# Antibody variants against a DUF4258 domain-containing protein

The target is a DUF4258 domain-containing protein from a Deltaproteobacteria bacterium.

Target sequence: MGAGQLVEINKRLEPDEATKVISDIVRHGGEIVLSRHCRNRMNERNLSMHDLLAVLLNGVVEGSPEYSKEHEQYRYKVTGQTIDSGKATAVTVILNHRSILIVTVY

Starting antibody Fv, numbered sequentially along each chain: VH: EVQLVESGGGLVKPGGSLKLSCAASGFTFDLYWMSWVRQTPEKRLEWVAMIDPDDGETYYPDSVKGRFTISRDNAKNTLYLQMSSLRSEDTAMYYCARLTIVFSFKYWGQGTLVTVSA VL: DIQMTQSPASQSASLGESVTITCLASQTIRMFLAWYQQKPGKSPQLLIYAAELLLDGVPSRFSGSGSGTKFSFKISSLQAEDFVSYYCQQGYSLPFTFGGGTKLEIK

Predicted complex (target, then binder):
Amino acid sequence: MGAGQLVEINKRLEPDEATKVISDIVRHGGEIVLSRHCRNRMNERNLSMHDLLAVLLNGVVEGSPEYSKEHEQYRYKVTGQTIDSGKATAVTVILNHRSILIVTVY
Amino acid sequence: EVQLVESGGGLVKPGGSLKLSCAASGFTFDLYWMSWVRQTPEKRLEWVAMIDPDDGETYYPDSVKGRFTISRDNAKNTLYLQMSSLRSEDTAMYYCARLTIVFSFKYWGQGTLVTVSA
Amino acid sequence: DIQMTQSPASQSASLGESVTITCLASQTIRMFLAWYQQKPGKSPQLLIYAAELLLDGVPSRFSGSGSGTKFSFKISSLQAEDFVSYYCQQGYSLPFTFGGGTKLEIK
Repeated sequence: MGAGQLVEINKRLEPDEATKVISDIVRHGGEIVLSRHCRNRMNERNLSMHDLLAVLLNGVVEGSPEYSKEHEQYRYKVTGQTIDSGKATAVTVILNHRSILIVTVY
Repeated sequence: EVQLVESGGGLVKPGGSLKLSCAASGFTFDLYWMSWVRQTPEKRLEWVAMIDPDDGETYYPDSVKGRFTISRDNAKNTLYLQMSSLRSEDTAMYYCARLTIVFSFKYWGQGTLVTVSA
Repeated sequence: DIQMTQSPASQSASLGESVTITCLASQTIRMFLAWYQQKPGKSPQLLIYAAELLLDGVPSRFSGSGSGTKFSFKISSLQAEDFVSYYCQQGYSLPFTFGGGTKLEIK
């Protein structure tokens, strides 16, 4: 049982805290849910699901988080490297301690 | 909790056909890549089919391509494998599985046995 | 097709010892290798994905490492329940392929 279960994920997290929470979810086999829009954007960018995992594992949250009324939660821009050393950003919502939603990529 | 329950296995003669089903529960079925994986009597594991949740595109290895068809019915939360032109080397335990986004098989059913014998 | 060559095919060991299982890919699979445990009469269970990431609930005595074409799976301080079969699997390139398996037997 990890200490991350005490983090208040519904509030605005600082970039380094959000980076850690997202990375912990991914590294421990949490659910990564892709929206339809995210899938479309990945196809447009020729980004594979392997690329997305790489970005989520090596990336950091950059910029100011933006509140999403639709998801009743903050959006975090995770920027990292794809498997061929390209660069991509995954707009990520933390749903709970075991799952994240990827809203879009660019 | 995720549950996958296969059914439809049995004994069939070479050249015959069989349709397997997998009842899914505990997750939003239509959002996930689903797959069939088989295990031979020699305990080798072989991937045999998967289906893309977004556009329904299907994928197969050469060993079953043209003979097996994966399909899904999202209204019934059910995955299918239609097998035809069965051969003795198709004898195996057939598992229904849900894929992660990096194509590892995180959830497996209990399997259903298919025996192809004269 | 990417062949996964898993070794050894079987291994004897005693309680408390450590063992290492190896998988070699015929082409690079980057980090996209999974490790499974299979107990007799049961379906396989995913232990490790993306080469080194342990699923929740998997004991820390299990570990994975490697990238590219060579991967290792290690069990430290073997427990009685660990003497079962293990498989690697690449999820990088179609068709997805498994190693031949390793049966771990108590000495």

Every structure and outcome here comes from computation, and none from experiment.

## Around light CDR2

We begin with light Y49N+L53A+L55T, which gives a large predicted loss. In the parent sequence, light Y49 hydrogen-bonds to the backbone of target V26 and rests against target G29 and L53. Light L53 covers target R27 and L57, while light L55 only grazes target H28. The variant cannot be placed reliably on the target, perhaps because the smaller side chains leave this patch uncovered.

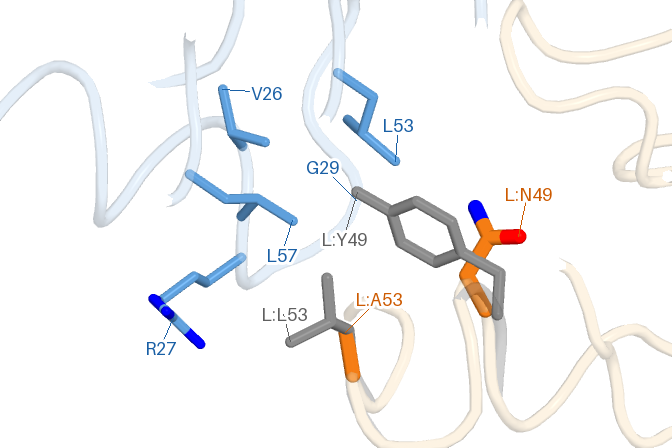
Light Y49N+L53A is laid onto the parent pose near target V26, R27, G29, L53 and L57, with old side chains gray, new ones orange and target residues blue. These views use one predicted model apiece and draw its polar contacts as dashes; the discussion ignores those that don't recur across predictions.

Heavy P53S + light Y49M also brings a large predicted loss. The proline has only a glancing contact with target R39. Methionine keeps some of the tyrosine's hydrophobic bulk but has neither its ring nor its hydroxyl. The pose becomes uncertain, and either mutation could be responsible.

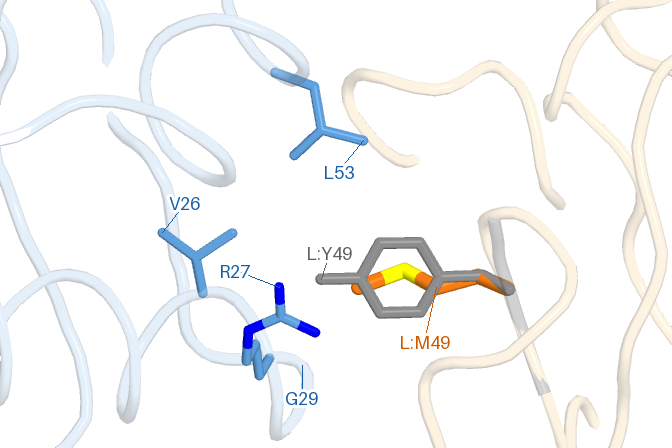
Light Y49M is overlaid on the parent pose beside target V26, R27, G29 and L53.

With heavy Y32W + light D56K, the predicted loss is again large. Heavy Y32 hydrogen-bonds to target E31. Light D56 forms a salt bridge with target R98 and a backbone-to-backbone hydrogen bond with target H28. No dependable pose emerges, but putting lysine where an acid faces arginine plausibly turns attraction into repulsion.

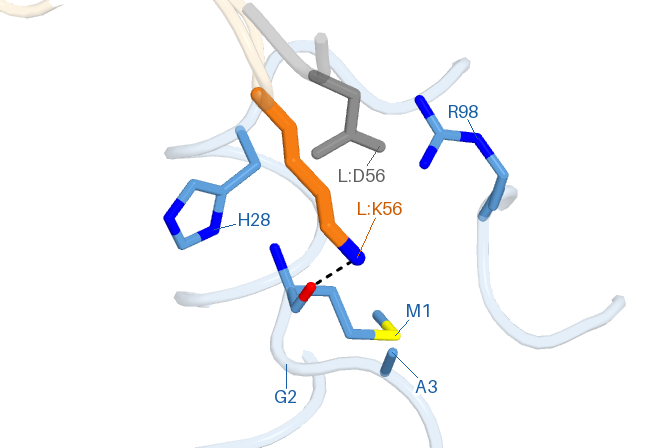
Light D56K is shown with target H28, R98 and M1 to A3.

Light L54F+L55F+Y92F produces a large predicted loss. The leucines sit at the fringe, near target R27 and H28, and light Y92 lies against target H50. Larger rings may crowd the CDR2 loop, although without a trustworthy pose that remains a guess.

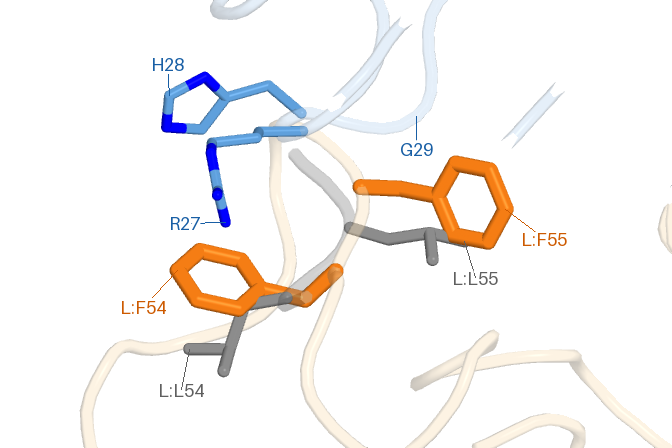
Light L54F+L55F appears beside target R27, H28 and G29.

For light L53Y+Y92W, we get a large predicted gain. Light Y53 keeps the leucine's contacts with target R27 and L57. Light W92 stays against target H50 and also reaches target I83, while light R30 trades its hydrogen bond to that residue's backbone for packing. Broader aromatic faces may cover these patches better, though we cannot divide the credit. Both mutations enter the parent sequence.

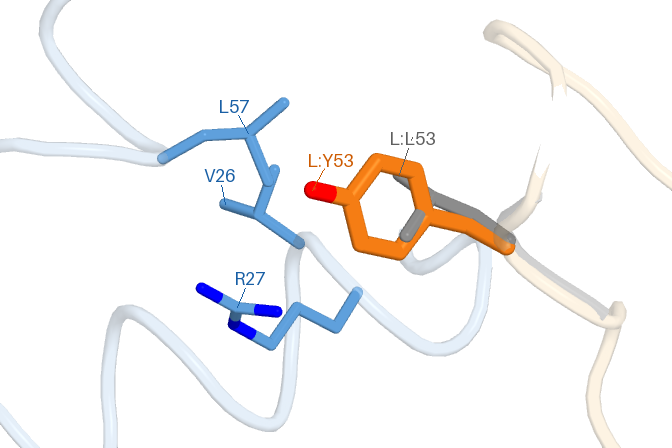
Light L53Y is shown with target V26, R27 and L57.

## The surfaces around target H50 and E31

A large predicted loss follows from heavy F103N + light L55Q+W92S. Heavy F103, in CDR3, presses against target M49 and H50, and light W92 meets target H50 and I83. Light L55 is peripheral. The variant has no well-defined pose, which would fit small polar side chains being poor substitutes for the rings around that histidine.

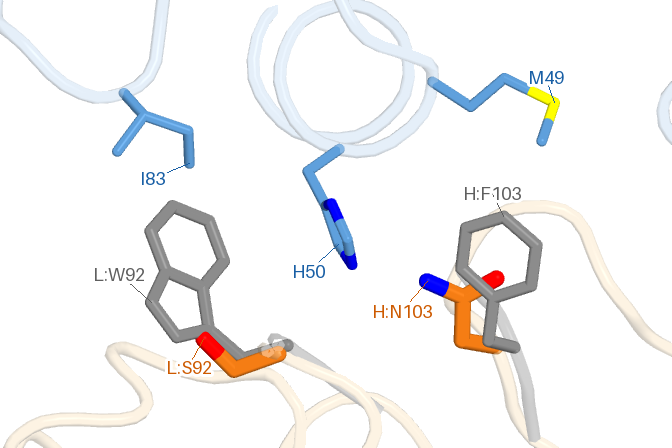
Heavy F103N + light W92S is overlaid on the parent pose with target M49, H50 and I83.

Heavy R98N + light Y49R+L54V comes out as a large predicted loss. Asparagine cannot reproduce the salt bridge from heavy R98 to target E31, and arginine puts a charge where light Y49 meets hydrophobic target L53. Both are plausible costs, but the modelled placement is too uncertain to tell us more.

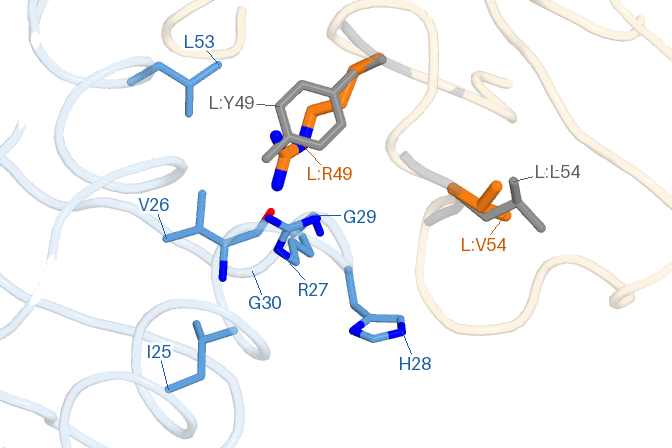
Light Y49R+L54V is laid onto the parent pose beside target I25 to G30 and L53.

Next is heavy K106E + light Y49W+G91E, a large predicted loss. Heavy K106 normally makes a salt bridge with target E31 and a hydrogen bond to the backbone of target G29. Glutamate loses both, and the bridge from heavy R98 goes too, suggesting that an acid is unwelcome beside target E31. Light W49 keeps the tyrosine's packing but drops its hydrogen bond, while light E91 retains the backbone bond to target H50. Heavy W33 and F103 also lose contact with target M49 and H50, respectively.

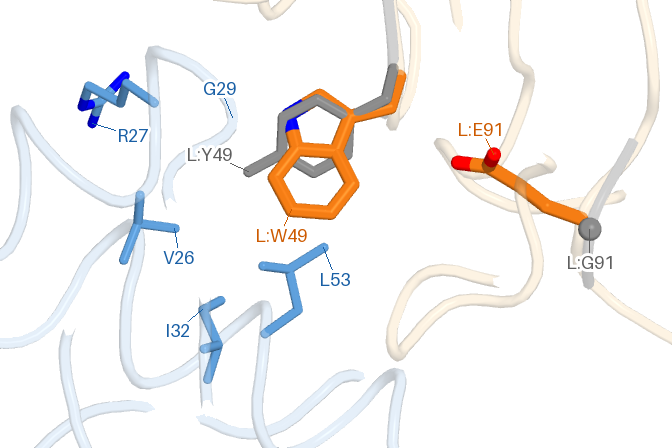
Light Y49W+G91E is shown with target V26, R27, G29, I32 and L53.

Heavy L31E+K106T + light Y49L leads to a large predicted loss. Heavy L31 bonds to target R39 through its backbone, which glutamate could also do. Threonine, however, lacks the lysine's charge and reach, and leucine lacks the tyrosine's hydroxyl. Those omissions may explain why no convincing pose is found.

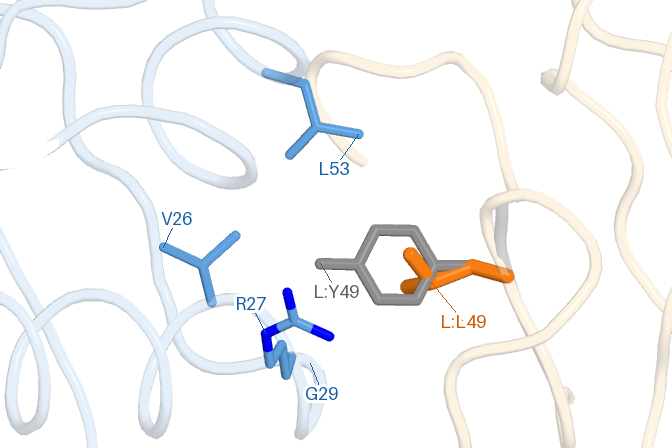
Light Y49L is overlaid on the parent pose near target V26, R27, G29 and L53.

The predicted loss for heavy Y32F+D52F + light Y53H is large. Heavy F32 gives up the hydroxyl that bonds to target E31, and light H53 offers target R27 and L57 a smaller, more polar ring. Heavy D52 has no steady target contact to lose. With the pose unresolved, the contacts cannot identify the cause.

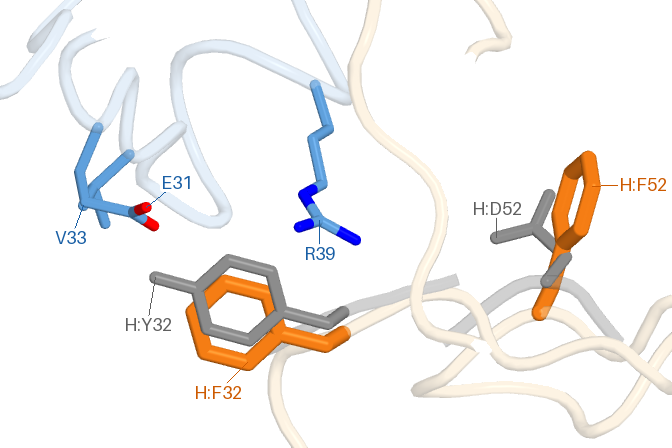
Heavy Y32F+D52F is laid onto the parent pose with target E31, V33 and R39.

## Heavy CDR3 and its neighbours

Heavy Y32F+I101F gives a predicted loss. Heavy I101 sits among hydrophobic target I32, M49 and L52, and phenylalanine keeps these while adding target L53. But heavy F32 loses the hydrogen bond to target E31, now just brushing it and target V33, and light W92 slips away from target I83. The extra hydrophobic contact apparently does not compensate.

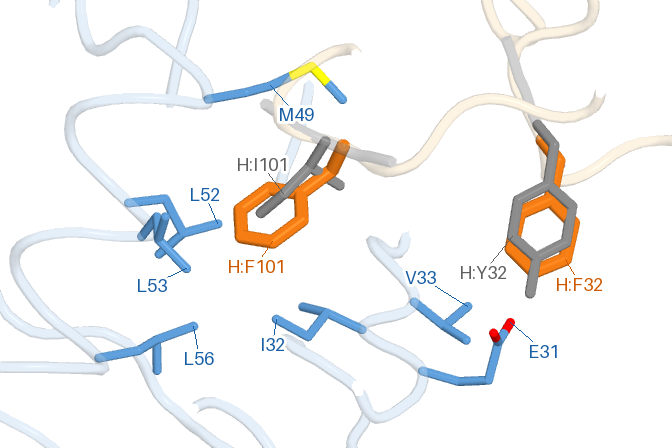
Heavy Y32F+I101F is shown with target E31, I32, V33, M49, L52 and L53.

Heavy I101F + light M31I+L55M yields a large predicted loss. The new ring again reaches target L53, but heavy F103 loses target M49. Light I31 keeps only a faint touch on target L57, where methionine also skimmed target L53 and A54, and light M55 settles against target G29. These modest shifts do not readily explain so large an effect.

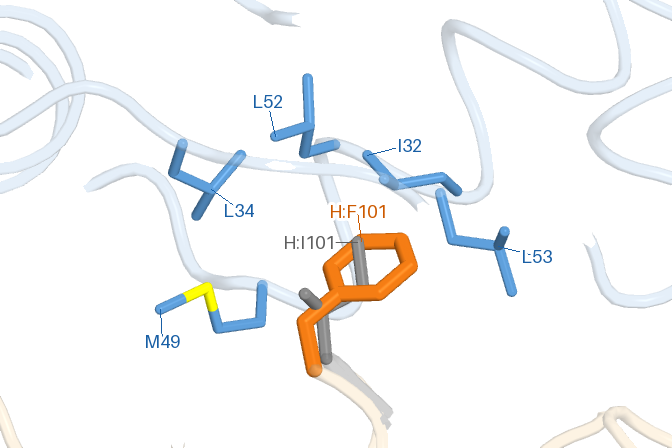
Heavy I101F appears among target I32, L34, M49, L52 and L53.

Heavy Y32F+T100Y + light G91D delivers a predicted gain. Heavy T100 has no steady contact, whereas tyrosine lies across target G29, G30 and I32 and hydrogen-bonds to the backbone of G30. Glycines leave the backbone exposed, so a flat ring with a polar tip plausibly suits this spot. Heavy F32 now leans on target E31 without a hydrogen bond, and light D91 preserves the backbone bond to target H50. Heavy I101 gains target L53, while light Y49 gives up target G29. The tyrosine is an appealing explanation, but it is not tested alone. All three mutations join the parent sequence.

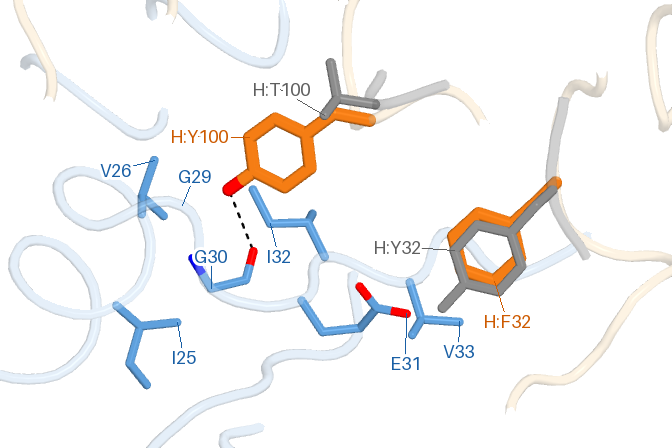
Heavy Y32F+T100Y is shown with target I25, V26 and G29 to V33.

On this parent sequence, heavy L31N+I101F registers a predicted loss. Heavy N31 keeps the backbone bond to target R39. Heavy F101 adds target L34 and M49 to the isoleucine's contacts with target I32, L52 and L53. Yet heavy Y100 loses target I32, and light D56 no longer nestles against target R98. The bigger ring may gain its contacts at its neighbour's expense.

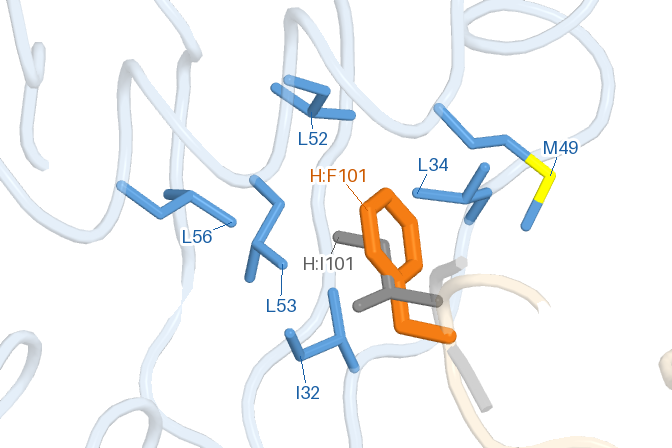
Heavy I101F is shown with target I32, L34, M49, L52, L53 and L56.

Heavy F32Y+Y100T + light Y53F results in a predicted loss. Heavy Y32 recovers its hydrogen bond to target E31 and light Y49 regains target G29, but heavy T100 leaves the tyrosine's site empty and heavy F103 loses target H50. Light F53 still covers target R27 and L57, without the hydrogen bond that Y53 makes to R27 in this parent sequence. The result is consistent with the two removed tyrosines being useful, though it isolates neither.

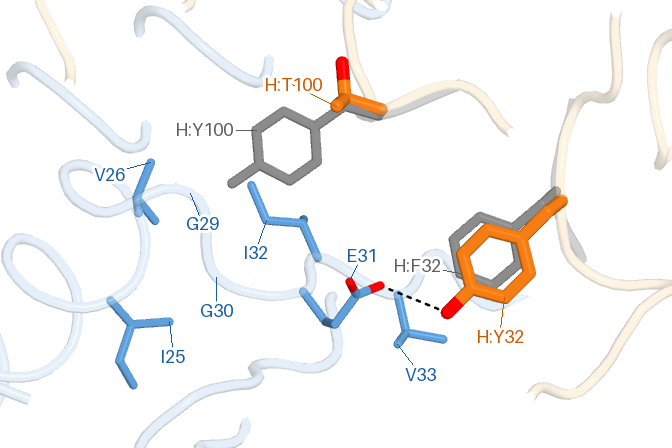
Heavy F32Y+Y100T appears beside target I25, V26 and G29 to V33.

For heavy K106S + light D91Y, the prediction is a large loss. Serine loses both the salt bridge to target E31 and the bond to the backbone of target G29. Light Y91 keeps its backbone bond to target H50. Elsewhere, heavy V102 gains target M49 and light Y49 gains target G29, while heavy I101 loses target L53. Every variant replacing heavy K106 has fared poorly, so the missing lysine is the likelier cause.

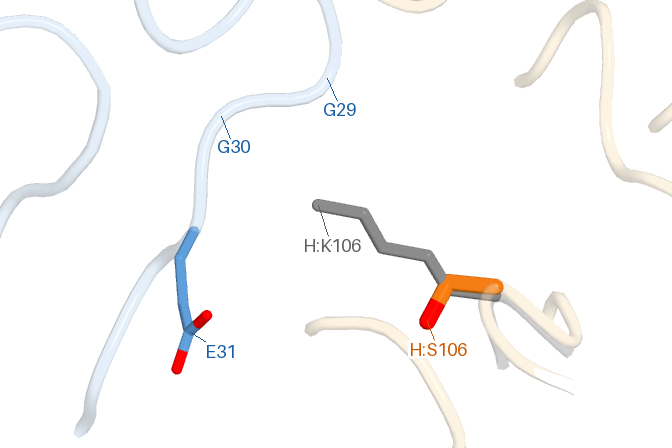
Heavy K106S is shown with target G29, G30 and E31.

Heavy D30S+I101F amounts to a predicted loss. Serine gives up a marginal contact with target R39, and heavy D54 loses its salt bridge to target R36. Heavy F101 again adds target L34 and M49, and again heavy Y100 loses target I32. That repetition suggests crowding: touching more of the target need not mean fitting it better.

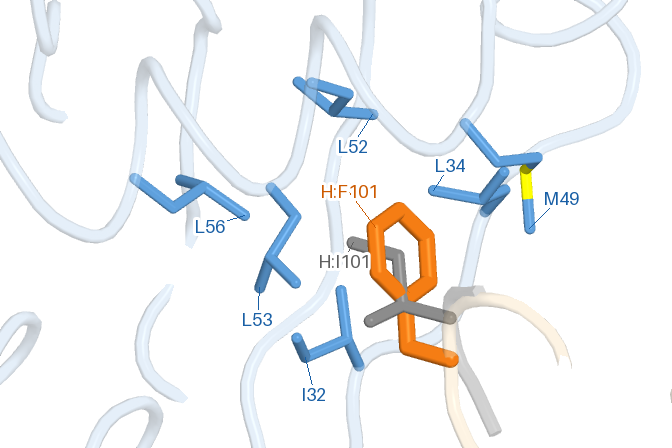
Heavy I101F sits among target I32, L34, M49, L52, L53 and L56.

Heavy I101R + light Y53H causes a large predicted loss. Arginine brings a charge to the hydrophobic site formed by target I32, L52 and L53, and histidine replaces the tyrosine that bonds to target R27 and covers target L57. No reliable pose results. Burying an unpaired charge is a likely cost, though the histidine may contribute too.

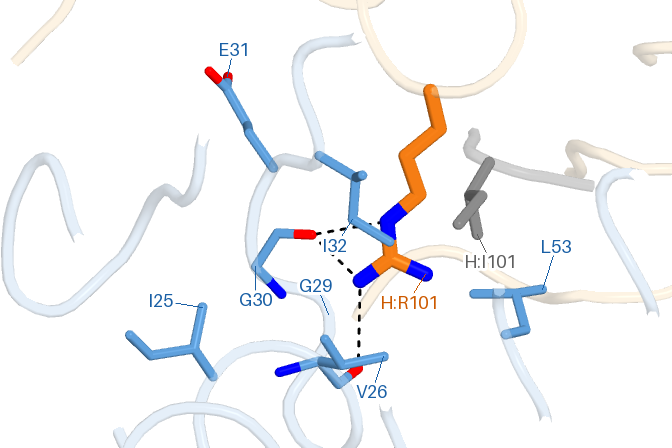
Heavy I101R is shown with target I25, V26, G29 to I32 and L53.

## The whole interface

The best design carries heavy Y32F+T100Y and light L53Y+G91D+Y92W. It shows a large predicted gain over the start, with a confidently modelled interface.

Final sequence: VH: EVQLVESGGGLVKPGGSLKLSCAASGFTFDLFWMSWVRQTPEKRLEWVAMIDPDDGETYYPDSVKGRFTISRDNAKNTLYLQMSSLRSEDTAMYYCARLYIVFSFKYWGQGTLVTVSA VL: DIQMTQSPASQSASLGESVTITCLASQTIRMFLAWYQQKPGKSPQLLIYAAEYLLDGVPSRFSGSGSGTKFSFKISSLQAEDFVSYYCQQDWSLPFTFGGGTKLEIK

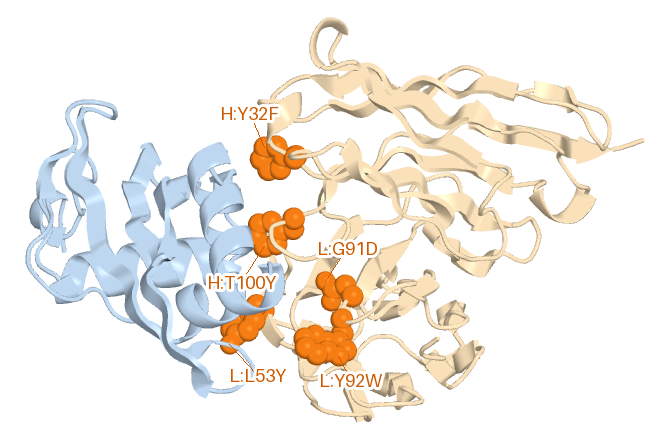
The final complex has the target in pale blue, the antibody in pale orange and the side chains that differ from the start as orange spheres.

So what does this target want? Since mutations always came in groups, preferences at single positions are inferences. The predictions favor a hydrophobic centre, with heavy I101 against target I32, L52 and L53, and heavy V102 and F103 covering target M49, H50 and L53 between them. Isoleucine appears to suit heavy 101 better than either phenylalanine or arginine.

Around that centre, they favor aromatic rings: light F32 and W92 beside target H50 and I83, and tyrosines that both pack and hydrogen-bond. These are heavy Y100 at target G30, light Y49 at target V26 and light Y53 at target R27. Heavy 31 and light 91 bond through their backbones, and their side-chain preferences are less clear.

At the edges, the predictions favor complementary charges. Heavy R98 and K106 meet target E31, heavy D54 meets target R36 and R39, light D56 meets target R98, and light R30 meets target D84. They argue against removing or reversing the charges facing target E31 and R98, replacing light Y49, shrinking the rings around target H50, or adding bulk or charge at heavy 101.